# Mutating a nanobody against a DUF6957 protein

The target chain ends in a phenylalanine, and the starting nanobody gathers residues from two of its binding loops, CDR2 and CDR3, around it. The target is a DUF6957 domain-containing protein from Gammaproteobacteria. All structures and binding effects here are model predictions, and experiments might show something different.

Target sequence: MAGTKLEKFNDFLLTEGEVIDSTCDDEAASIALAQELCPGKPYCSVRQWVLVDLDISDDKKALLKNQGLQPILLYAHSVVTDSARRFAPGDWVRSTLLVNLKSDFLFETKNSVYILLGAGSRKTAEPTVVTSIF

Starting nanobody: QVQLQESGGGLVQPGGSLRLSCAASGSISSDNSMGWYRQTPGNQRELVATITSIGLIKYADSLKGRFTISRENAENTVYLQMNSLKPEDTAIYYCKYEELTGEYDYEIYWGQGTQVTVSS

Structure prediction before any mutation:
């Protein structure tokens, strides 16, 4: 099944999503804002990012909402800086679910804030495609 | 509850080769990624290579062509073949294991590291 999962993930990567123009190009200013708006959370700045809307049932979306979560993940091809040193520069990263998107470029999760540098995209995918990249 | 055992480090002359291994044991998820990172004193840990359970591979741009990552899924073991070694490759090499827990949560485990020294 690994080849079939790889093919589906490659299709996800190659599918054009909605392009999102850059709202943030200044990493230092963005880190300062992340620390102000999301105090106490480690930050991770990223480039070549994709917001992934999960294609799941309305019942599952409601369950997530009751937990303070949105059915959206972040996938990014390139980490720039990670304050918690969980990821190295150049690493790819997959977030947990979105709690709140602040200032259009601060992707806040339960335990982190991801700073979306430059332009990116937004796509819809089934959870099995996105979570299968392990 | 995942344990990582690195091996294969050591002292080697410039131009030489080493093969690093990292075996994961314990409660292993079928959906995981493994990789190699390295660190020199005073610097942050940097990516060397990662490989997912579905075969996606990423290398640090500066290391393309000299290092090859591979994995044996049946044994939950990842390898790093390091060729044409240079003194600047001297570092502690760490194995990383990352897995899904639940639908959308992750856990990350690090090995204790294995020293690679490239010197005349």
């Amino acid at each position: 099944m690994a080849g079939t999962k790889l093919e589906k993930f490659n299709d996800f990567l190659l599918t054009e999503g909605e392009v999102i123009d850059s709202t943030c190009d200044d990493e230092a200013a963005s880190i300062a804002l992340a620390q102000e708006l999301c105090p106490g959370k480690p930050y991770c700045s990223v480039r070549q990012w994709v917001l992934v809307d999960l294609d799941i049932s309305d019942d599952k979306k409601a369950l997530l909402k009751n937990q303070g979560l949105q059915p959206i993940l972040l996938y990014a091809h390139s980490v720039v800086t990670d304050s918690a040193r969980r990821f190295a520069p150049g690493d790819w990263v997959r977030s947990t679910l979105l709690v709140n998107l602040k200032s259009d470029f601060l992707f806040e999760t339960k335990n982190s804030v991801y700073i979306l540098l430059g332009a990116g995209s937004r796509k819809t995918a089934e959870p099995t495609v996105v979570t299968s990249i392990f | 509850q995942v344990q990582l055992q690195e091996s294969g480090g050591g002292l080697v002359q410039p131009g030489g080769s080493l093969r690093l291994s990292c075996a994961a044991s314990g409660s292993i998820s079928s959906d995981n990624s493994m990789g190699w990172y390295r660190q020199t004193p005073g610097n942050q840990r940097e990516l060397v290579a990662t490989i997912t359970s579905i075969g996606l591979i990423k290398y640090a741009d500066s290391l393309k062509g000299r290092f090859t990552i591979s994995r044996e899924n049946a044994e939950n073991t990842v390898y790093l073949q390091m060729n044409s070694l240079k003194p600047e490759d001297t570092a502690i090499y760490y194995c990383k294991y990352e897995e899904l827990t639940g639908e959308y949560d992750y856990e990350i485990y690090w090995g204790q590291g294995t020293q690679v020294t490239v010197s005349s």

Residues are numbered sequentially along each chain, without an antibody numbering scheme, which makes that phenylalanine F134. Each variant is compared with the parent sequence, the best design up to that point.

## K96I

K96I, in CDR3, is predicted to be damaging. The parent's lysine forms a salt bridge with target D91, while the variant has no reliable placement on the target. Isoleucine cannot pair with a carboxylate, so the lost charge is a likely cause.

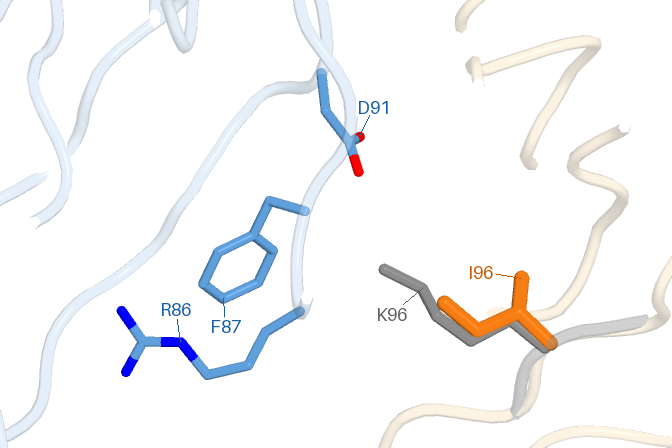
K96I overlaid on the parent's pose near target R86, F87 and D91, with the old side chain gray, the new one orange and target residues blue. Dashes in these pictures mark polar contacts in a single prediction; the description keeps to bonds found in a majority of the models.

## D31F

Predicted affinity is about unchanged by D31F in CDR1. The salt bridge to target K5 disappears, and the phenylalanine finds no steady partner. Contacts shift elsewhere: binder N32 gains packing and a hydrogen bond with target F134, while binder E98 and L100 each lose a contact. The salt bridge appears dispensable, but with no gain, D31 stays.

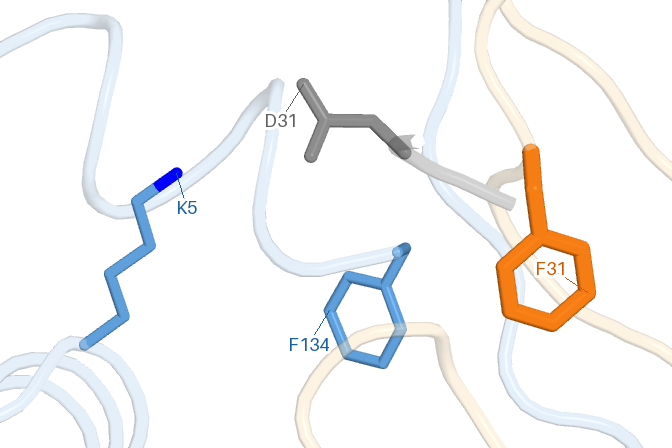
D31F with target K5 and F134.

## L100F

L100F, in CDR3, is expected to give a weaker binder. The leucine packs against target T131 and F134, and with phenylalanine the binding mode becomes uncertain. Both are hydrophobic, so the rigid ring may simply be the wrong shape for this space.

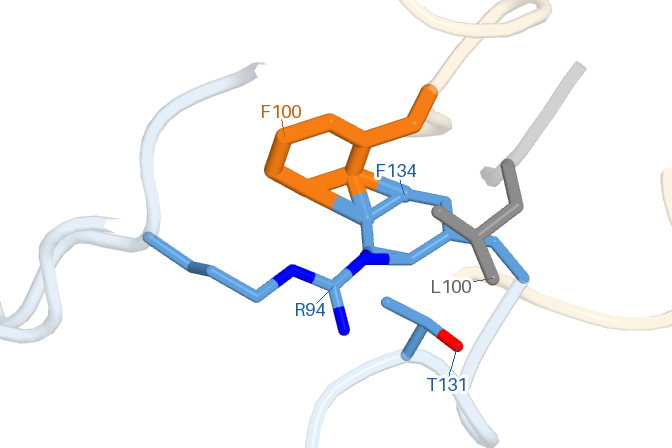
L100F with target R94, T131 and F134.

## T52I and D105S

Together, T52I and D105S bring a predicted loss. In the parent, T52 of CDR2 rests on target I133 and F134, while D105 of CDR3 only grazes target T96. The variant yields no dependable complex. Isoleucine might crowd the end of the target chain, but the two effects cannot be separated.

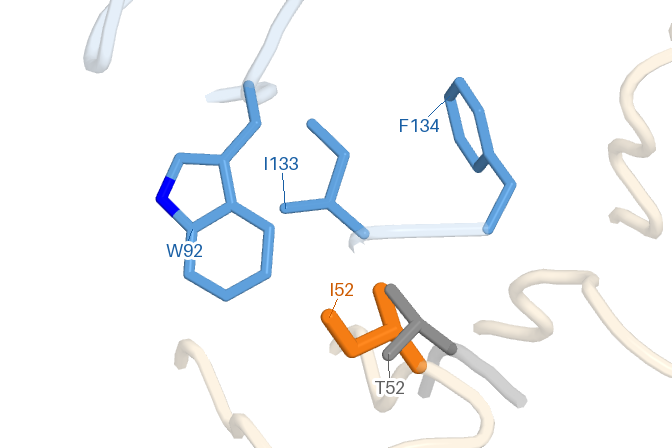
T52I with target W92, I133 and F134.

## S53L

S53L, in CDR2, is predicted to diminish binding. The serine hydrogen bonds to the backbone of target F134, and the leucine variant cannot be placed with confidence. Leucine is bulkier and has no hydroxyl, and either difference could matter so close to the target's main chain.

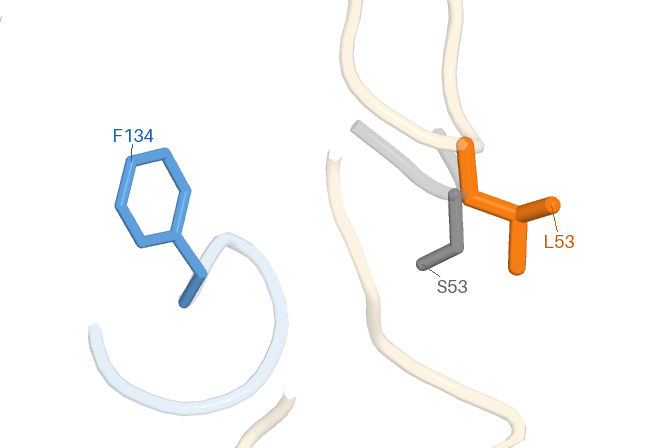
S53L with target F134.

## D31Q and D105W

Predicted affinity falls with D31Q and D105W. They replace the salt bridge partner of target K5 and a residue that brushes target T96, leaving the pose unresolved. Since D31F gives up the same salt bridge without a predicted cost, suspicion leans toward the large tryptophan, although neither mutation is tested alone.

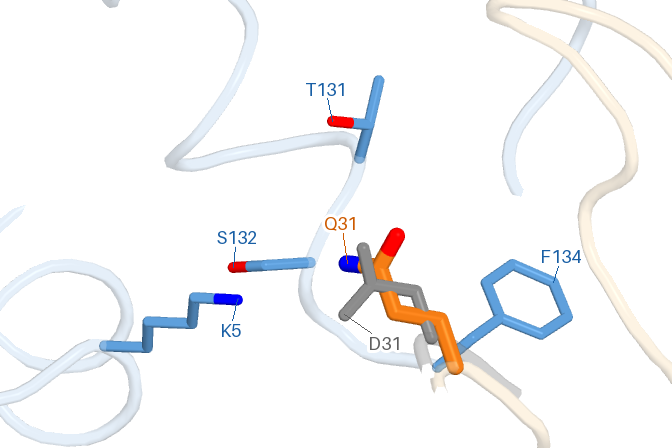
D31Q with target K5, T131, S132 and F134.

## L56A and E99Q

The pair L56A and E99Q is predicted to be advantageous. In CDR2, L56 lies against target L6, F9 and W92, and alanine keeps the two aromatic partners while letting go of L6. In CDR3, E99 hardly reaches target F134, and glutamine makes no lasting contact.

A smaller residue at 56 may let the loop settle more comfortably, or removing the charge at 99 may help. This variant cannot tell us which, and both mutations enter the parent sequence.

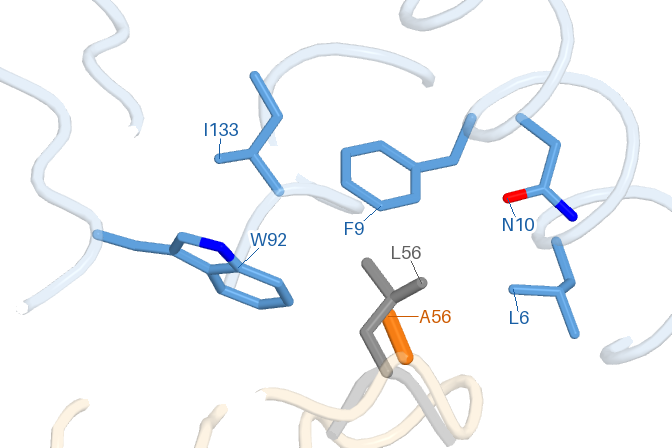
L56A with target L6, F9, N10, W92 and I133.

## Y104S and Y106L

Combining Y104S and Y106L is expected to weaken binding. Both CDR3 tyrosines offer broad faces to the target: Y104 to L54 and L97, and Y106 to R94, S95, T96 and F134. Without them, no convincing pose emerges. The smaller replacements probably cover too little surface, though their separate costs are unknown.

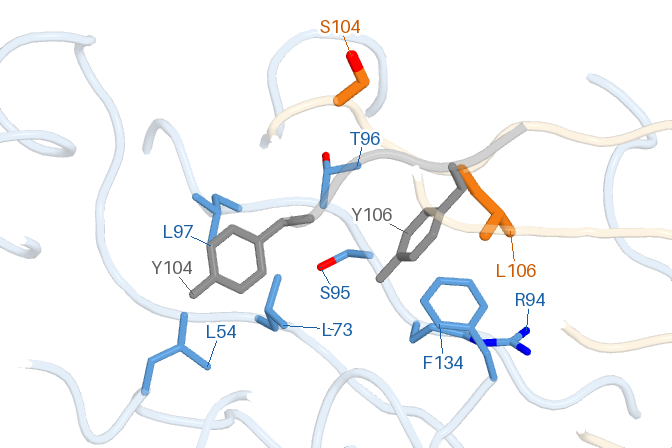
Y104S and Y106L overlaid on the parent's pose, with target L54, L73, R94, S95, T96, L97 and F134.

## I108T

I108T, in CDR3, is a predicted loss. The isoleucine sits against target F87, whereas the threonine variant has no well-defined docking position. Threonine keeps the branched shape but is shorter and polar, which likely makes it a poorer partner for an aromatic ring.

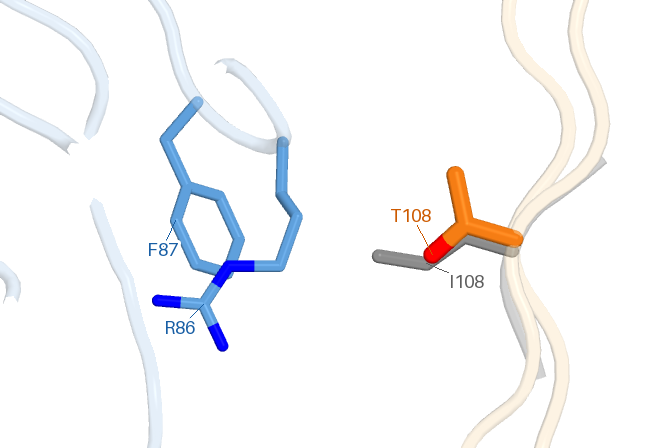
I108T with target R86 and F87.

## S53N

With S53N, predicted affinity drops. In the current parent, the serine makes only a faint contact with target F134, yet asparagine leaves the pose uncertain. The contacts do little to explain this. Since a polar and a nonpolar replacement are both disfavored, limited room is a plausible reason.

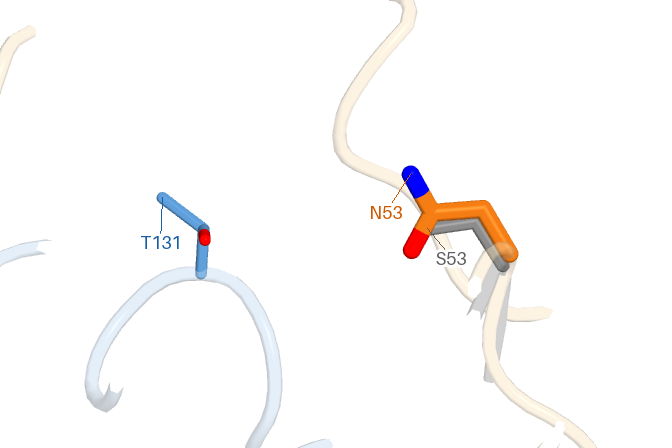
S53N with target T131.

## Y104R

Y104R is predicted to be severely damaging. The tyrosine covers target L54 and L97, and the arginine variant has no trustworthy pose. Arginine is large too, but a flexible, charged side chain is probably a poor substitute for a ring on these leucines.

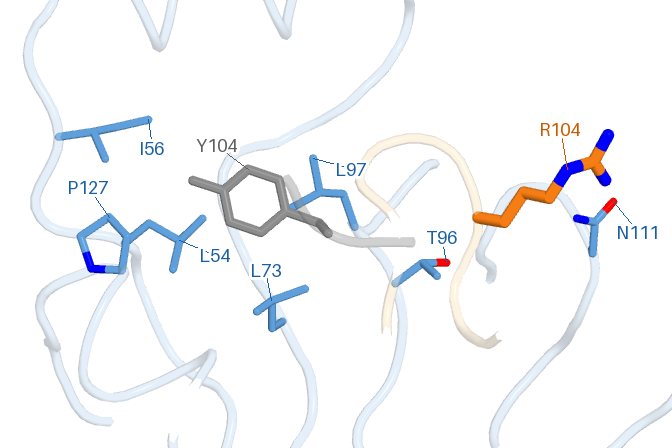
Y104R overlaid on the parent's pose, with target L54, I56, L73, T96, L97, N111 and P127.

## K58R and Y104F

K58R with Y104F produces a large predicted loss. In CDR2, K58 hydrogen bonds to the backbone of target H77 and G90 and lies along target W92, while Y104 covers the target's two leucines. The variant's placement is unreliable despite the conservative substitutions. Arginine's wider tip may not fit, or the tyrosine hydroxyl may matter, and this pairing cannot distinguish the two.

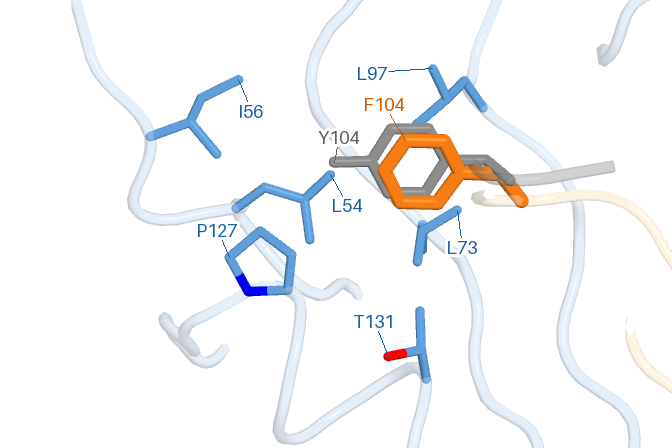
Y104F with target L54, I56, L73, L97, P127 and T131.

## I54M

Predicted affinity falls sharply with I54M in CDR2. The binder's isoleucine nestles among target K5, L6, F9 and S132, all in helices, and methionine gives no credible binding mode. Its longer, unbranched side chain may reach too far into this space.

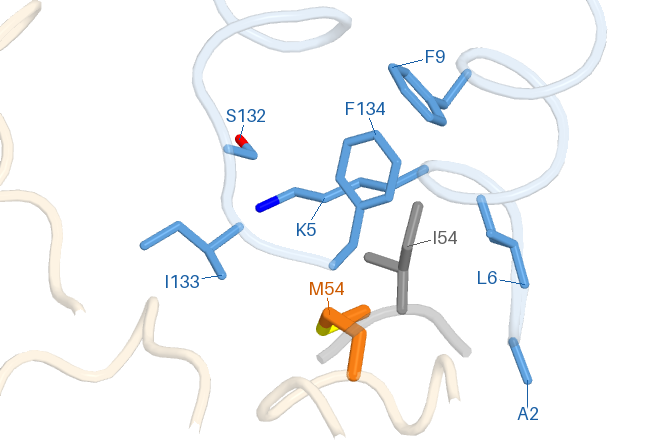
I54M with target A2, K5, L6, F9, S132, I133 and F134.

## I54V

I54V is predicted to boost binding. Valine keeps target K5 and L6 but gives up F9 and S132, and binder T50 now meets target W92. Set beside methionine, this suggests that a compact, branched residue lets CDR2 seat better, even with fewer contacts of its own. V54 joins the parent sequence.

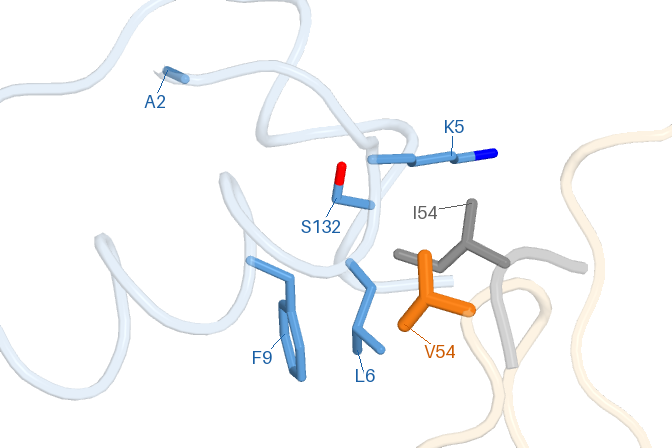
I54V with target A2, K5, L6, F9 and S132.

## A56L

The reversal A56L is expected to make a much weaker binder. Alanine touches target F9 and W92, and restoring leucine leaves the pose in doubt. Because Q99 remains, this variant isolates position 56 and favors the small side chain, at least alongside V54. Leucine does dock in the starting design, so its cost may depend on its neighbors.

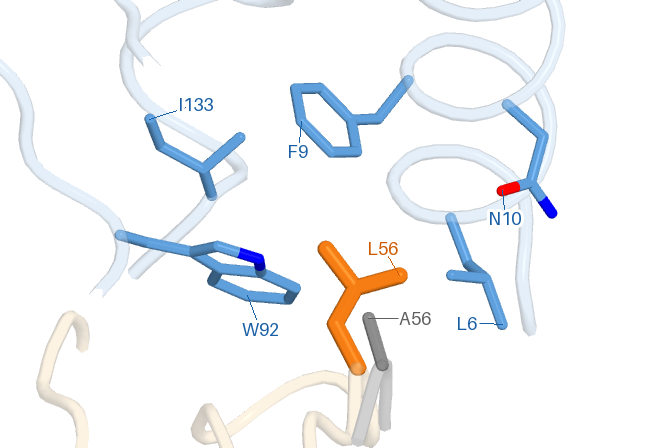
A56L with target L6, F9, N10, W92 and I133.

## E98I

E98I, in CDR3, brings a large predicted gain. The glutamate only skims target F87, R94 and F134, whereas isoleucine packs against F134. A hydrocarbon side chain probably suits that ring better than a carboxylate, which is costly to pull out of water.

The surrounding interface adjusts too. Binder T52 trades target W92 for I133, K58 adds packing against target H77, and the backbone of Y104 hydrogen bonds to target R94. Binder D31 loses target T131 and its salt bridge to K5, again suggesting that this charge pair is optional. I98 is carried forward.

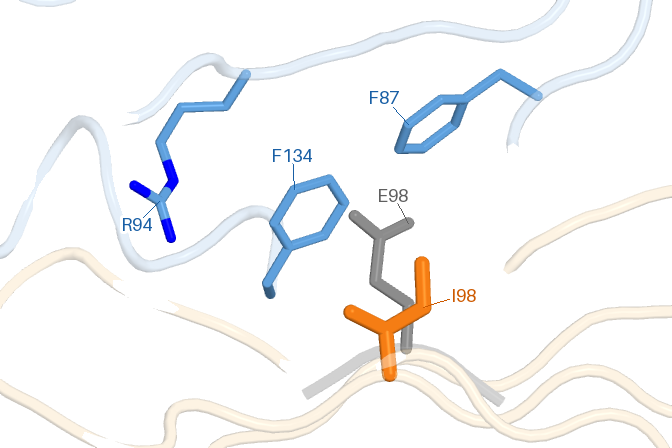
E98I with target F87, R94 and F134.

## E103A

E103A, in CDR3, is predicted to be tolerated, with little change either way. The glutamate lightly touches target K60 and T131, and alanine retains only the slight contact with T131. The position seems peripheral, and the parent keeps E103.

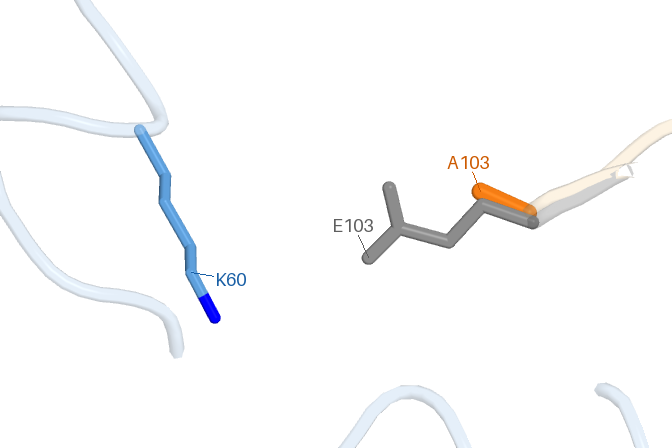
E103A with target K60.

## K58Y

K58Y is predicted to diminish binding greatly. Tyrosine still lies against target W92 but loses the packing on H77 and the lysine's hydrogen bonds to the backbone of H77 and G90. Binder Y104 gains target T131, while binder L47 and T50 lose target D91 and W92, respectively. An aromatic contact apparently cannot replace an amine placed between backbone oxygens.

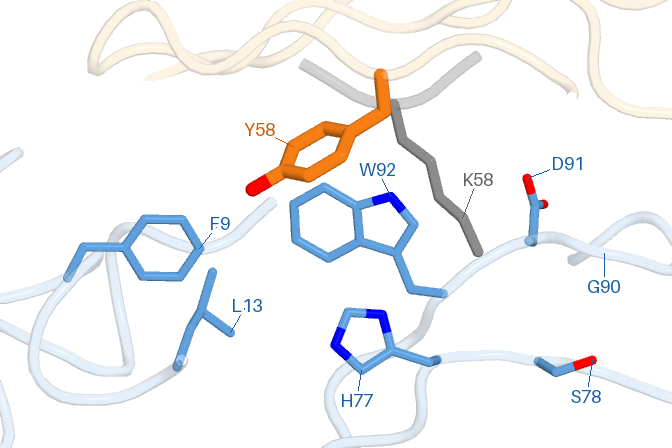
K58Y with target F9, L13, H77, S78, G90, D91 and W92.

## The resulting nanobody

The best design carries I54V, L56A, E98I and E99Q. It is expected to be a much stronger binder than the starting nanobody, and its interface is modelled with confidence.

Final sequence: QVQLQESGGGLVQPGGSLRLSCAASGSISSDNSMGWYRQTPGNQRELVATITSVGAIKYADSLKGRFTISRENAENTVYLQMNSLKPEDTAIYYCKYIQLTGEYDYEIYWGQGTQVTVSS

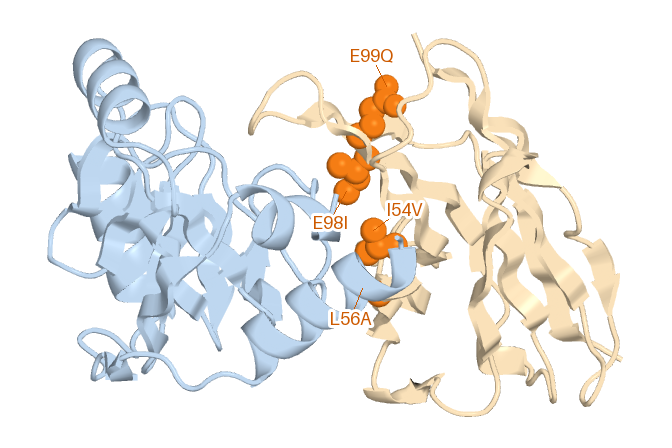
The whole final complex, with the target pale blue, the binder pale orange and side chains that differ from the start as orange spheres.

## What this target wants from a binder

Around the end of the target chain, the predictions favor aliphatic packing: binder I98 against F134 and L100 against T131. They disfavor glutamate at 98, phenylalanine at 100, and leucine or asparagine in place of the small serine at 53. Near the target's first helix, they favor compact residues, with V54 against K5 and A56 against F9, over longer side chains.

Two binder lysines appear to be polar anchors. K96 pairs with target D91 and hydrogen bonds to the backbone of R86, while K58 reaches the backbone of target H77 and G90. Framework Y37 adds another hydrogen bond to D91.

The predictions also favor keeping the broad CDR3 surface, with Y104 on target L54, L73, L97 and P127, Y106 on target F87, R94 and F134, and I108 on target R86 and F87. Arginine at 104 and threonine at 108 are changes to avoid, while binder positions 31 and 103 each accept a replacement with little predicted effect. Overall, the predictions favor preserving the lysines and tyrosines while fitting modestly sized hydrophobic residues around them.